# Side-chain substitutions in a nanobody against a Cellvibrio RidA protein

The target is a RidA family protein from *Cellvibrio*.

Target sequence: MHKLLLMACLLTATGSFASDSNSIKRHELGSWERDIGYSGITEVNNQLYVSGVACSGKTMEEAVKSCYTNIQDILKKFNLTSEQIIKETIYTTDIDALIKVIPTRKSFFKPGQYPAATWVQVSRLYDPEHLLEVELIVQRN

Starting nanobody (VHH) sequence: DVQLQASGGGSVQAGGSLRLSCVASQNISNMISVGWYRQVPGSQRERVALIDYNGIYYAGSVEGRFTISRDNAKNSIYLQMNNLKPEDSAVYYCRALGAGLYWGQGTQVTVSS

A model of the two together, with the target as the first chain:
């Protein structure tokens, strides 16, 4: 009776510690995130929820190249590739300009390995100087 | 709130140089972006140069002549303006974006031909 009660107490304490530390991982990509109140990436169940990557350029093509280069750099830090992007959402201030540069965006993926995608025009991004913002869900193996 | 104070404007002959400075009341290393804008009376404010986490961007009209920089230790943003032209005459404003959008008061740049 004494040994069973000690074993039950230890199992309960162990369970409490494990559940809190491993539910959601939060990764900071820039120090401004603490000041605004968001995480650059949250990770749960082997999926990374990547906050919008926002980009500028003289043209939409330059902004798209800049965005997807930065996305590749972020993925590389986590040992991930563009084939592991399962959802892509693009918010832009000029959807017609974005459509004209579909080949440029497409070139960042292997043929036949494209994410589920939504592309929409919005009236404004957080920084009015940005042309697009790309939000991702990425699957870790 | 972040307060920005711009200085370094003045009058200069065409071909001359000026250096603008902008001092922030708080640490600028936490900003998403910092930049310089200019405005001629009756026109919209125009982006001149911007630093964000993706790189440095210039208006085509100033590329190769102007250089934006920042010094996080001094909470300062700079614009080095070389080979100035009369069309560069404007009020120049510094800007920072973080948990809010902050503007400095303007500093006048006048370039005579």
């Amino acid at each position: 009776m004494h040994k069973l009660l000690l074993m039950a107490c230890l199992l309960t304490a162990t369970g409490s510690f494990a559940s809190d530390s491993n539910s959601i991982k939060r990764h900071e990509l820039g120090s401004w995130e603490r000041d605004i109140g968001y995480s650059g990436i949250t990770e749960v169940n082997n999926q990374l929820y990547v906050s919008g990557v926002a980009c500028s350029g003289k043209t939409m093509e330059e902004a798209v190249k800049s965005c997807y280069t930065n996305i590749q750099d972020i993925l590389k830090k986590f040992n991930l590739t563009s084939e592991q992007i399962i959802k892509e959402t693009i918010y832009t201030t000029d959807i017609d300009a974005l459509i004209k540069v579909i080949p440029t965006r497409k070139s960042f993926f292997k043929p036949g390995q494209y994410p589920a995608a939504t592309w929409v025009q919005v009236s404004r991004l957080y920084d009015p100087e940005h042309l697009l913002e790309v939000e991702l869900i990425v699957q870790r193996n | 709130d972040v307060q920005l104070q711009a200085s370094g404007g003045g009058s200069v002959q065409a071909g001359g140089s000026l250096r603008l400075s902008c001092v922030a009341s708080q640490n600028i290393s936490n900003m998403i972006s910092v930049g310089w804008y200019r405005q001629v009376p009756g026109s919209q404010r125009e982006r001149v140069a911007l630093i964000d986490y993706n790189g440095i961007y210039y208006a085509g009209s100033v590329e190769g002549r102007f250089t934006i920089s920042r010094d996080n230790a001094k909470n300062s943003i700079y614009l080095q303006m070389n080979n100035l032209k009369p069309e560069d005459s404007a009020v120049y404003y510094c800007r920072a974006l973080g948990a809010g959008l902050y503007w400095g008061q303007g500093t006048q740049v006048t370039v005579s031909s």

Every structure and every effect on binding described here comes from computation rather than experiment.

## Trial 1: I32P, L97A and G98V

The binder takes I32P in CDR1 with L97A and G98V in CDR3, and comes out far behind the starting design in the prediction. In that parent, I32 rests against target W32, I36 and Y126, L97 lies on target Y126 and D127, and the G98 backbone hydrogen-bonds to the same tyrosine. The variant cannot be placed reliably on the target. Lost nonpolar surface and a more restricted backbone are both plausible causes, but no substitution can be singled out. The parent is kept.

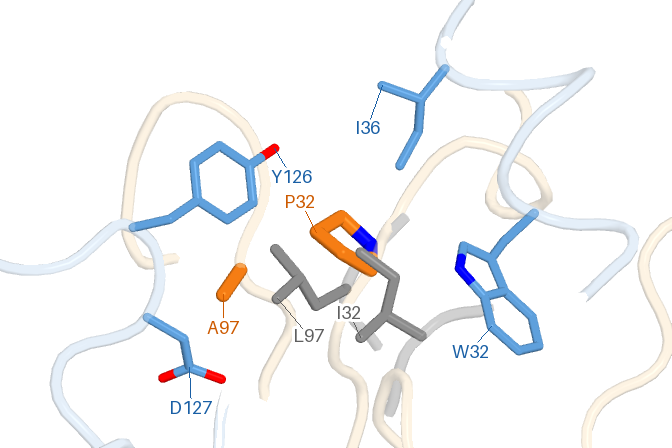
I32P and L97A near target W32, I36, Y126 and D127, with old side chains gray, new ones orange and target residues blue. Each close-up shows one of several predicted models, with close polar atoms joined by dashes; some don't hold up in repeat predictions, and the text doesn't count them.

## Trial 2: I32Y

Made alone in the starting design, the CDR1 substitution I32Y is predicted to destabilize the complex. An aromatic ring replaces the branched side chain that meets target W32, I36 and Y126. The modelled arrangement is too uncertain to show why this is unfavorable here, and the parent stands.

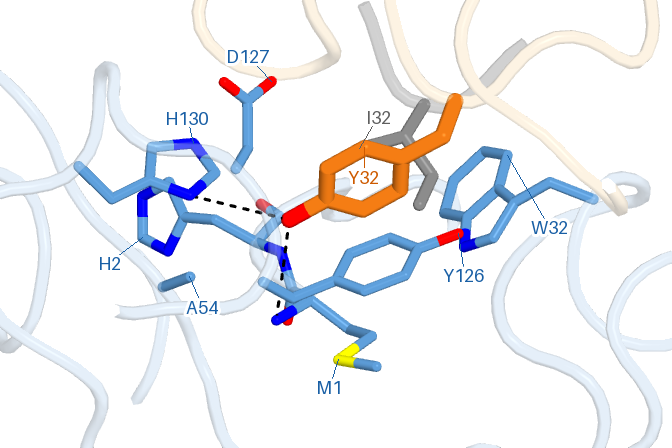
I32Y with target residues including W32, Y126, D127 and H130.

## Trial 3: S33I, L97T and G100I

Combining S33I in CDR1 with L97T and G100I in CDR3 gives a design far inferior by the score, and it is dropped. In the parent, S33 hydrogen-bonds to target D127, L97 covers target Y126 and D127, and G100 grazes that tyrosine. No dependable structure emerges for the variant. Isoleucine cannot supply serine's hydroxyl, and threonine offers less nonpolar surface than leucine, but any of the three changes could contribute.

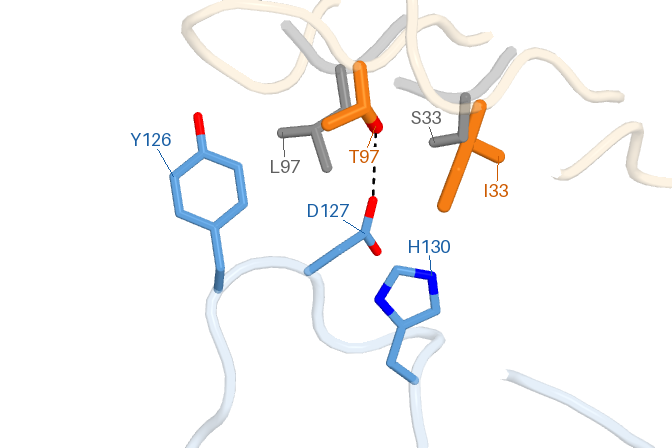
L97T and S33I beside target Y126, D127 and H130.

## Trial 4: M31F, Y57L and L101M

With M31F in CDR1, Y57L in CDR2 and L101M in CDR3, the binder comes out ahead in the prediction. Its F31 only brushes target W32, as methionine does. Where binder Y57 lies on target loop residues S56 and G57, leucine lies on G57 and K58. Binder M101 reaches target P128, whereas L101 has no lasting partner.

Nearby, binder D52 gains a hydrogen bond to target S56, and binder N54 settles against target C55. A better fit along these surfaces may explain the gain, though the credit cannot be divided. All three substitutions pass into the new parent.

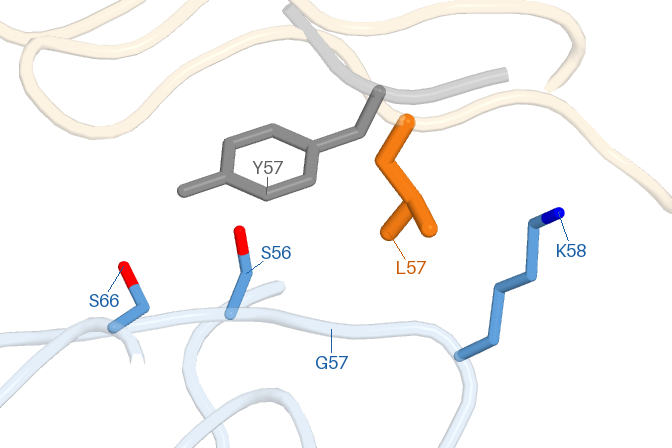
Y57L alongside target S56, G57, K58 and S66.

## Trial 5: I32Y

Repeated in the new parent, I32Y is predicted to stabilize the complex and is carried forward. The tyrosine keeps isoleucine's contacts with target W32 and Y126 and exchanges I36 for H130. Binder Y53 also gains contact with target V53, while binder D52 loses its hydrogen bond to target S56.

A ring plausibly suits this cluster of aromatic target side chains. Since the same substitution falls behind in trial 2, its benefit appears to depend on one or more of the changes from trial 4.

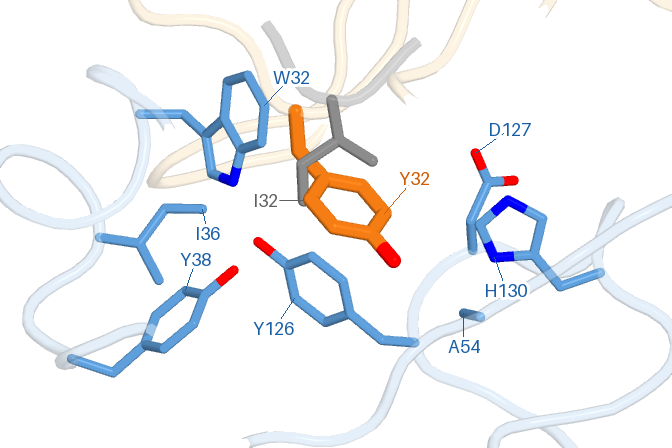
I32Y among target W32, I36, Y126, H130 and their neighbors.

## Trial 6: G55K

G55K, in CDR2, is inferior by the score and is not retained. The glycine has no regular contact with the target, and lysine merely skims target S66, T69 and N70. Elsewhere, binder S33 loses its hydrogen bond to target D127, and binder Y32 shifts from target H130 to I36. Binder D52 regains its bond to target S56 but sits close to the like charge of target D127. The lysine seems to disturb existing interactions while adding little.

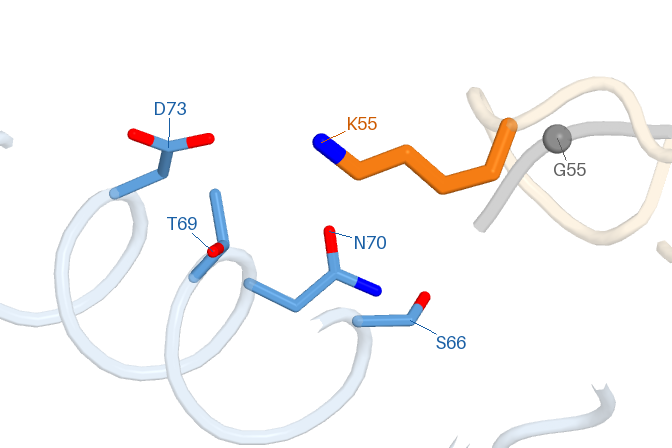
G55K near target S66, T69, N70 and D73.

## Trial 7: S29R, L57F and Y58S

S29R in CDR1, together with L57F and Y58S in CDR2, comes out behind in the prediction. Each position keeps its partners: the backbone at 29 bonds to target S31, residue 57 lies on target G57 and K58, and residue 58 has only marginal contact with that lysine. Binder R47 gains a hydrogen bond to the backbone of target E129, while binder L50 and Y53 lose their packing against target E129 and N70, respectively. These mixed shifts identify no clear cause. The parent is unchanged.

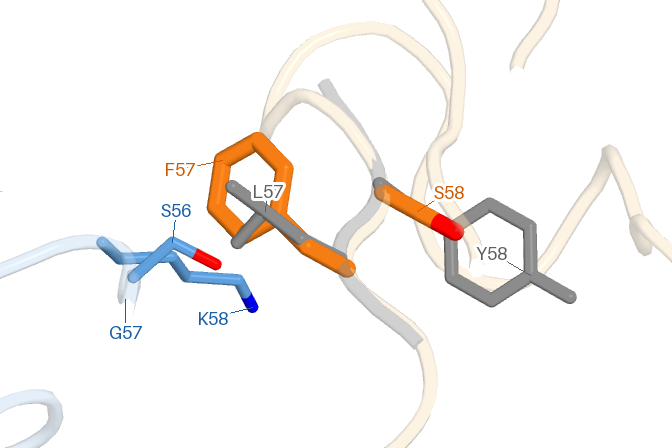
L57F and Y58S next to target S56, G57 and K58.

## Trial 8: N54G

Removing a CDR2 side chain through N54G is predicted to destabilize the complex. The asparagine hydrogen-bonds to the backbone of target A54 and to N70, and rests against C55, linking a target strand and helix. Glycine makes only glancing contact with target S66 and N70, and binder Y53 also slips off N70. The missing hydrogen bonds are the likeliest explanation, and asparagine stays.

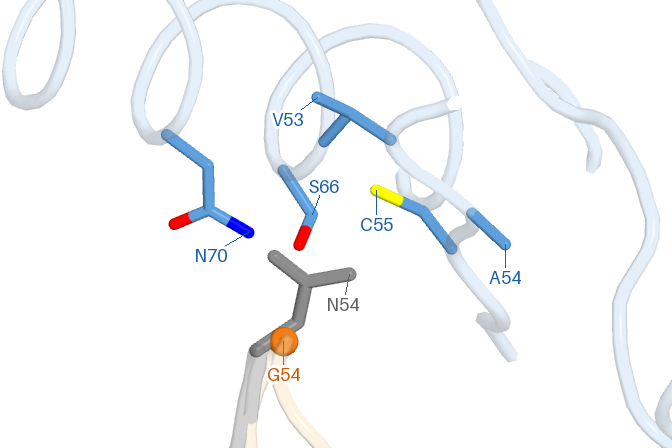
N54G with target V53, A54, C55, S66 and N70.

## Trial 9: L97I

The prediction puts L97I, in CDR3, behind the parent. Both isomers contact target Y126 and D127. Binder Y32 and A99 gain packing against target I36, and A99 against target D35 too, while binder Y53 parts from target N70. Branching nearer the backbone may fit less well, but the contacts do not settle the matter. Leucine is kept.

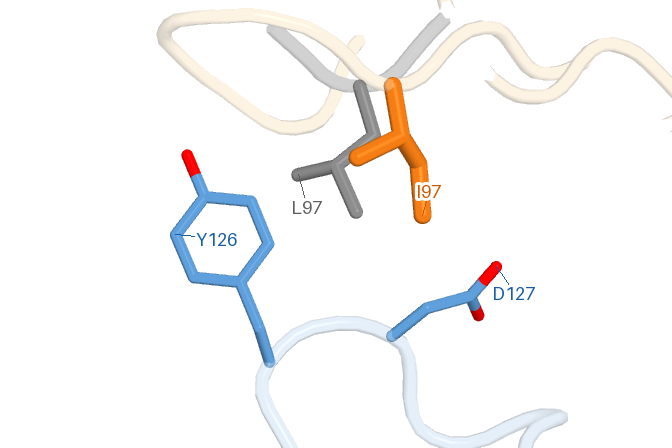
L97I against target Y126 and D127.

## Trial 10: S29T

S29T, in CDR1, is about level with the parent by the score and is not adopted. Either residue hydrogen-bonds to target S31 through its backbone, as arginine does in trial 7. This probably explains why an added methyl group matters little.

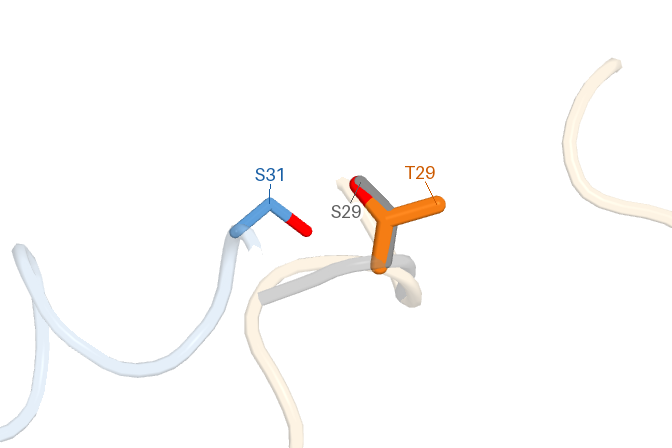
S29T beside target S31.

## Trial 11: L50I

The CDR2 substitution L50I is predicted to destabilize the complex, so the parent remains. Both side chains lie against target E129. With isoleucine, however, binder D52 approaches the negative charge of target D127, and binder Y53 and L57 lose packing against target N70 and K58, respectively. The cost may be indirect, with the altered branching unsettling the rest of CDR2.

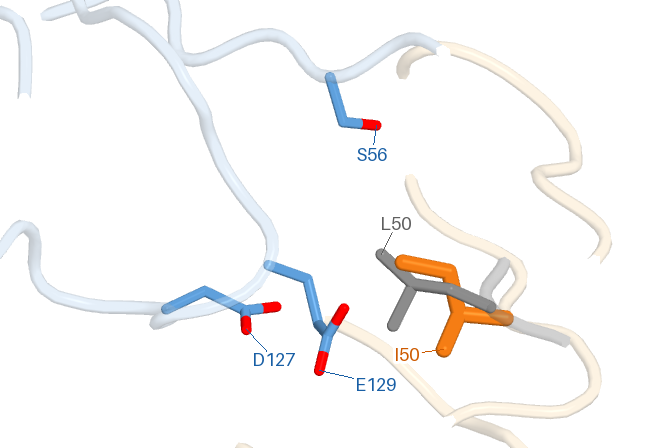
L50I near target S56, D127 and E129.

## Trial 12: D52Y

D52Y, also in CDR2, comes out roughly even in the prediction. Aspartate hydrogen-bonds to target H130, whereas tyrosine bonds to target D127 and packs against both residues. Its neighbors rearrange: binder S33 loses its bond to target D127, and binder Y53 trades a bond to the target A54 backbone for one to N70. Gains and losses appear to cancel, and aspartate is retained.

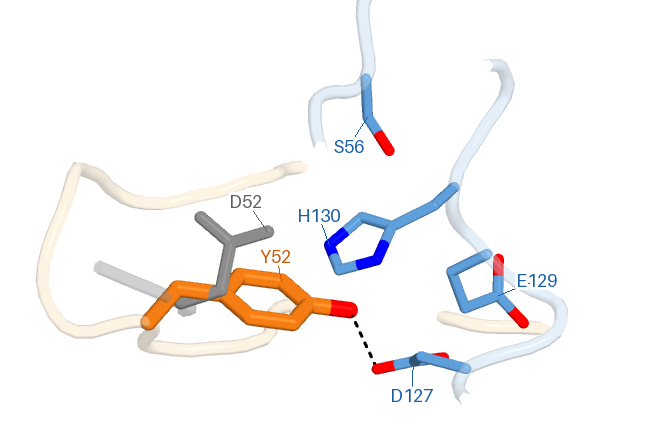
D52Y with target S56, D127, E129 and H130.

## Trial 13: S33N, N54D and R95G

One substitution in each CDR, S33N, N54D and R95G, leaves the binder far behind in the prediction. In the parent, S33 and R95 hold target D127 through a hydrogen bond and a salt bridge, while N54 bonds to target A54 and N70. The variant has no trustworthy placement and is discarded. Removing a positive charge and adding a negative one near an acidic surface is plausibly costly, although the three effects cannot be separated.

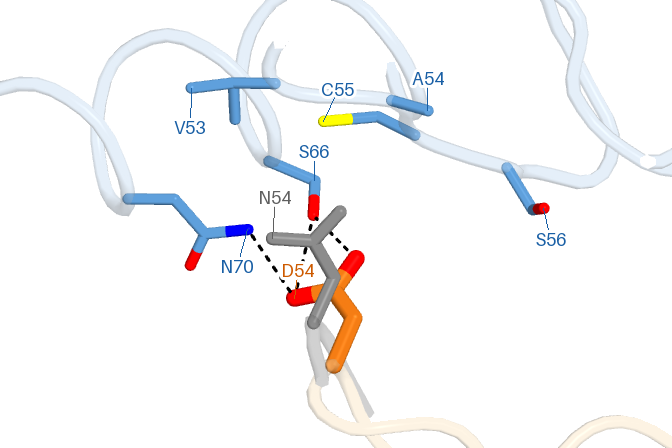
N54D near target A54, C55, N70 and neighboring residues.

## Trial 14: L50F

L50F, in CDR2, is superior by the score and becomes part of the parent. Leucine packs against target E129 alone, while phenylalanine spans target D127, E129 and H130. Its broad face presumably covers this loop better than either leucine or isoleucine. Binder Y53 loses packing against target V53 and N70, which cautions against blaming earlier setbacks on the lost N70 contact alone.

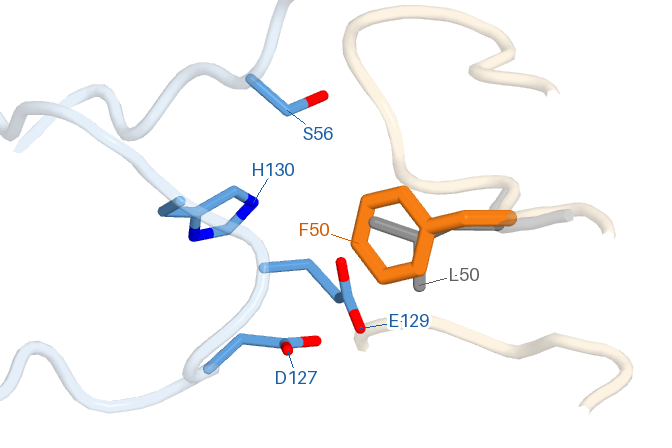
L50F beside target S56, D127, E129 and H130.

## Trial 15: G55K

In the parent carrying F50, the CDR2 substitution G55K is predicted to destabilize the complex greatly and is rejected. Where glycine has no steady partner, lysine now packs against and hydrogen-bonds to target N70 and forms a salt bridge with target D73. Binder S29 and N54 also gain contacts with target W32.

However, binder Y32 again leaves target H130, and binder S33 and F50 both lose their interactions with target D127. As in trial 6, a poorer hold on this loop seems to outweigh what lysine adds.

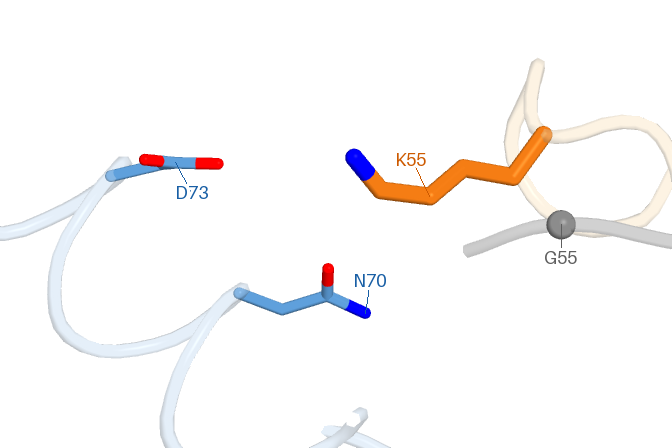
G55K with target N70 and D73.

## The resulting design and what the target favors

The best design is that of trial 14, which carries M31F, I32Y, L50F, Y57L and L101M. It comes out far ahead of the starting nanobody in the prediction, with a confidently modelled interface.

Final sequence: DVQLQASGGGSVQAGGSLRLSCVASQNISNFYSVGWYRQVPGSQRERVAFIDYNGILYAGSVEGRFTISRDNAKNSIYLQMNNLKPEDSAVYYCRALGAGMYWGQGTQVTVSS

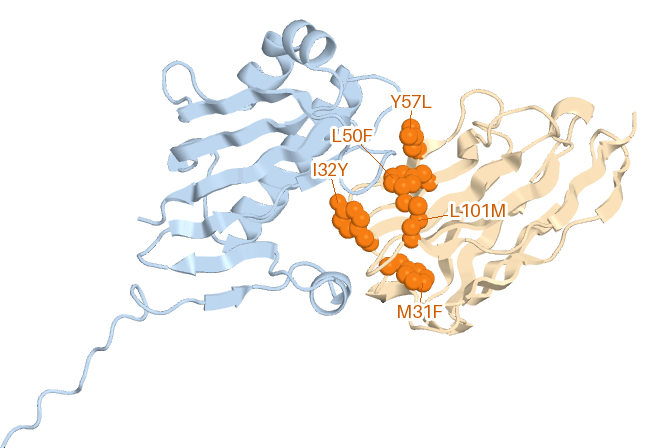
The whole final complex, with the target pale blue, the binder pale orange and side chains that differ from the start as orange spheres.

The predictions favor close coverage of the target loop from Y126 to H130. In the final binder, aromatic Y32 joins target W32, Y126 and H130, aromatic F50 spreads over the loop, and leucine is preferred to isoleucine at 97. The loop's acidic residues have polar and positive partners: binder S33 and R95 for target D127, and binder framework residues Y37 and R47 for target E129.

Beside this core, the predictions favor a hydrogen-bonding asparagine at binder position 54. Binder L57 lies on target G57 and K58, and binder E63 pairs with that lysine. The benefit of L57, F31 and M101 is shown only as a group. Binder position 29 tolerates threonine and position 52 tolerates tyrosine, neither with a clear gain.

The predictions disfavor lysine at binder position 55, glycine at 54, isoleucine at 50 or 97, and combined changes that replace several partners of target Y126 and D127. New peripheral contacts, even a salt bridge, appear to be a poor exchange for those on the central loop, and a substitution that falls behind in one parent can come out ahead in another.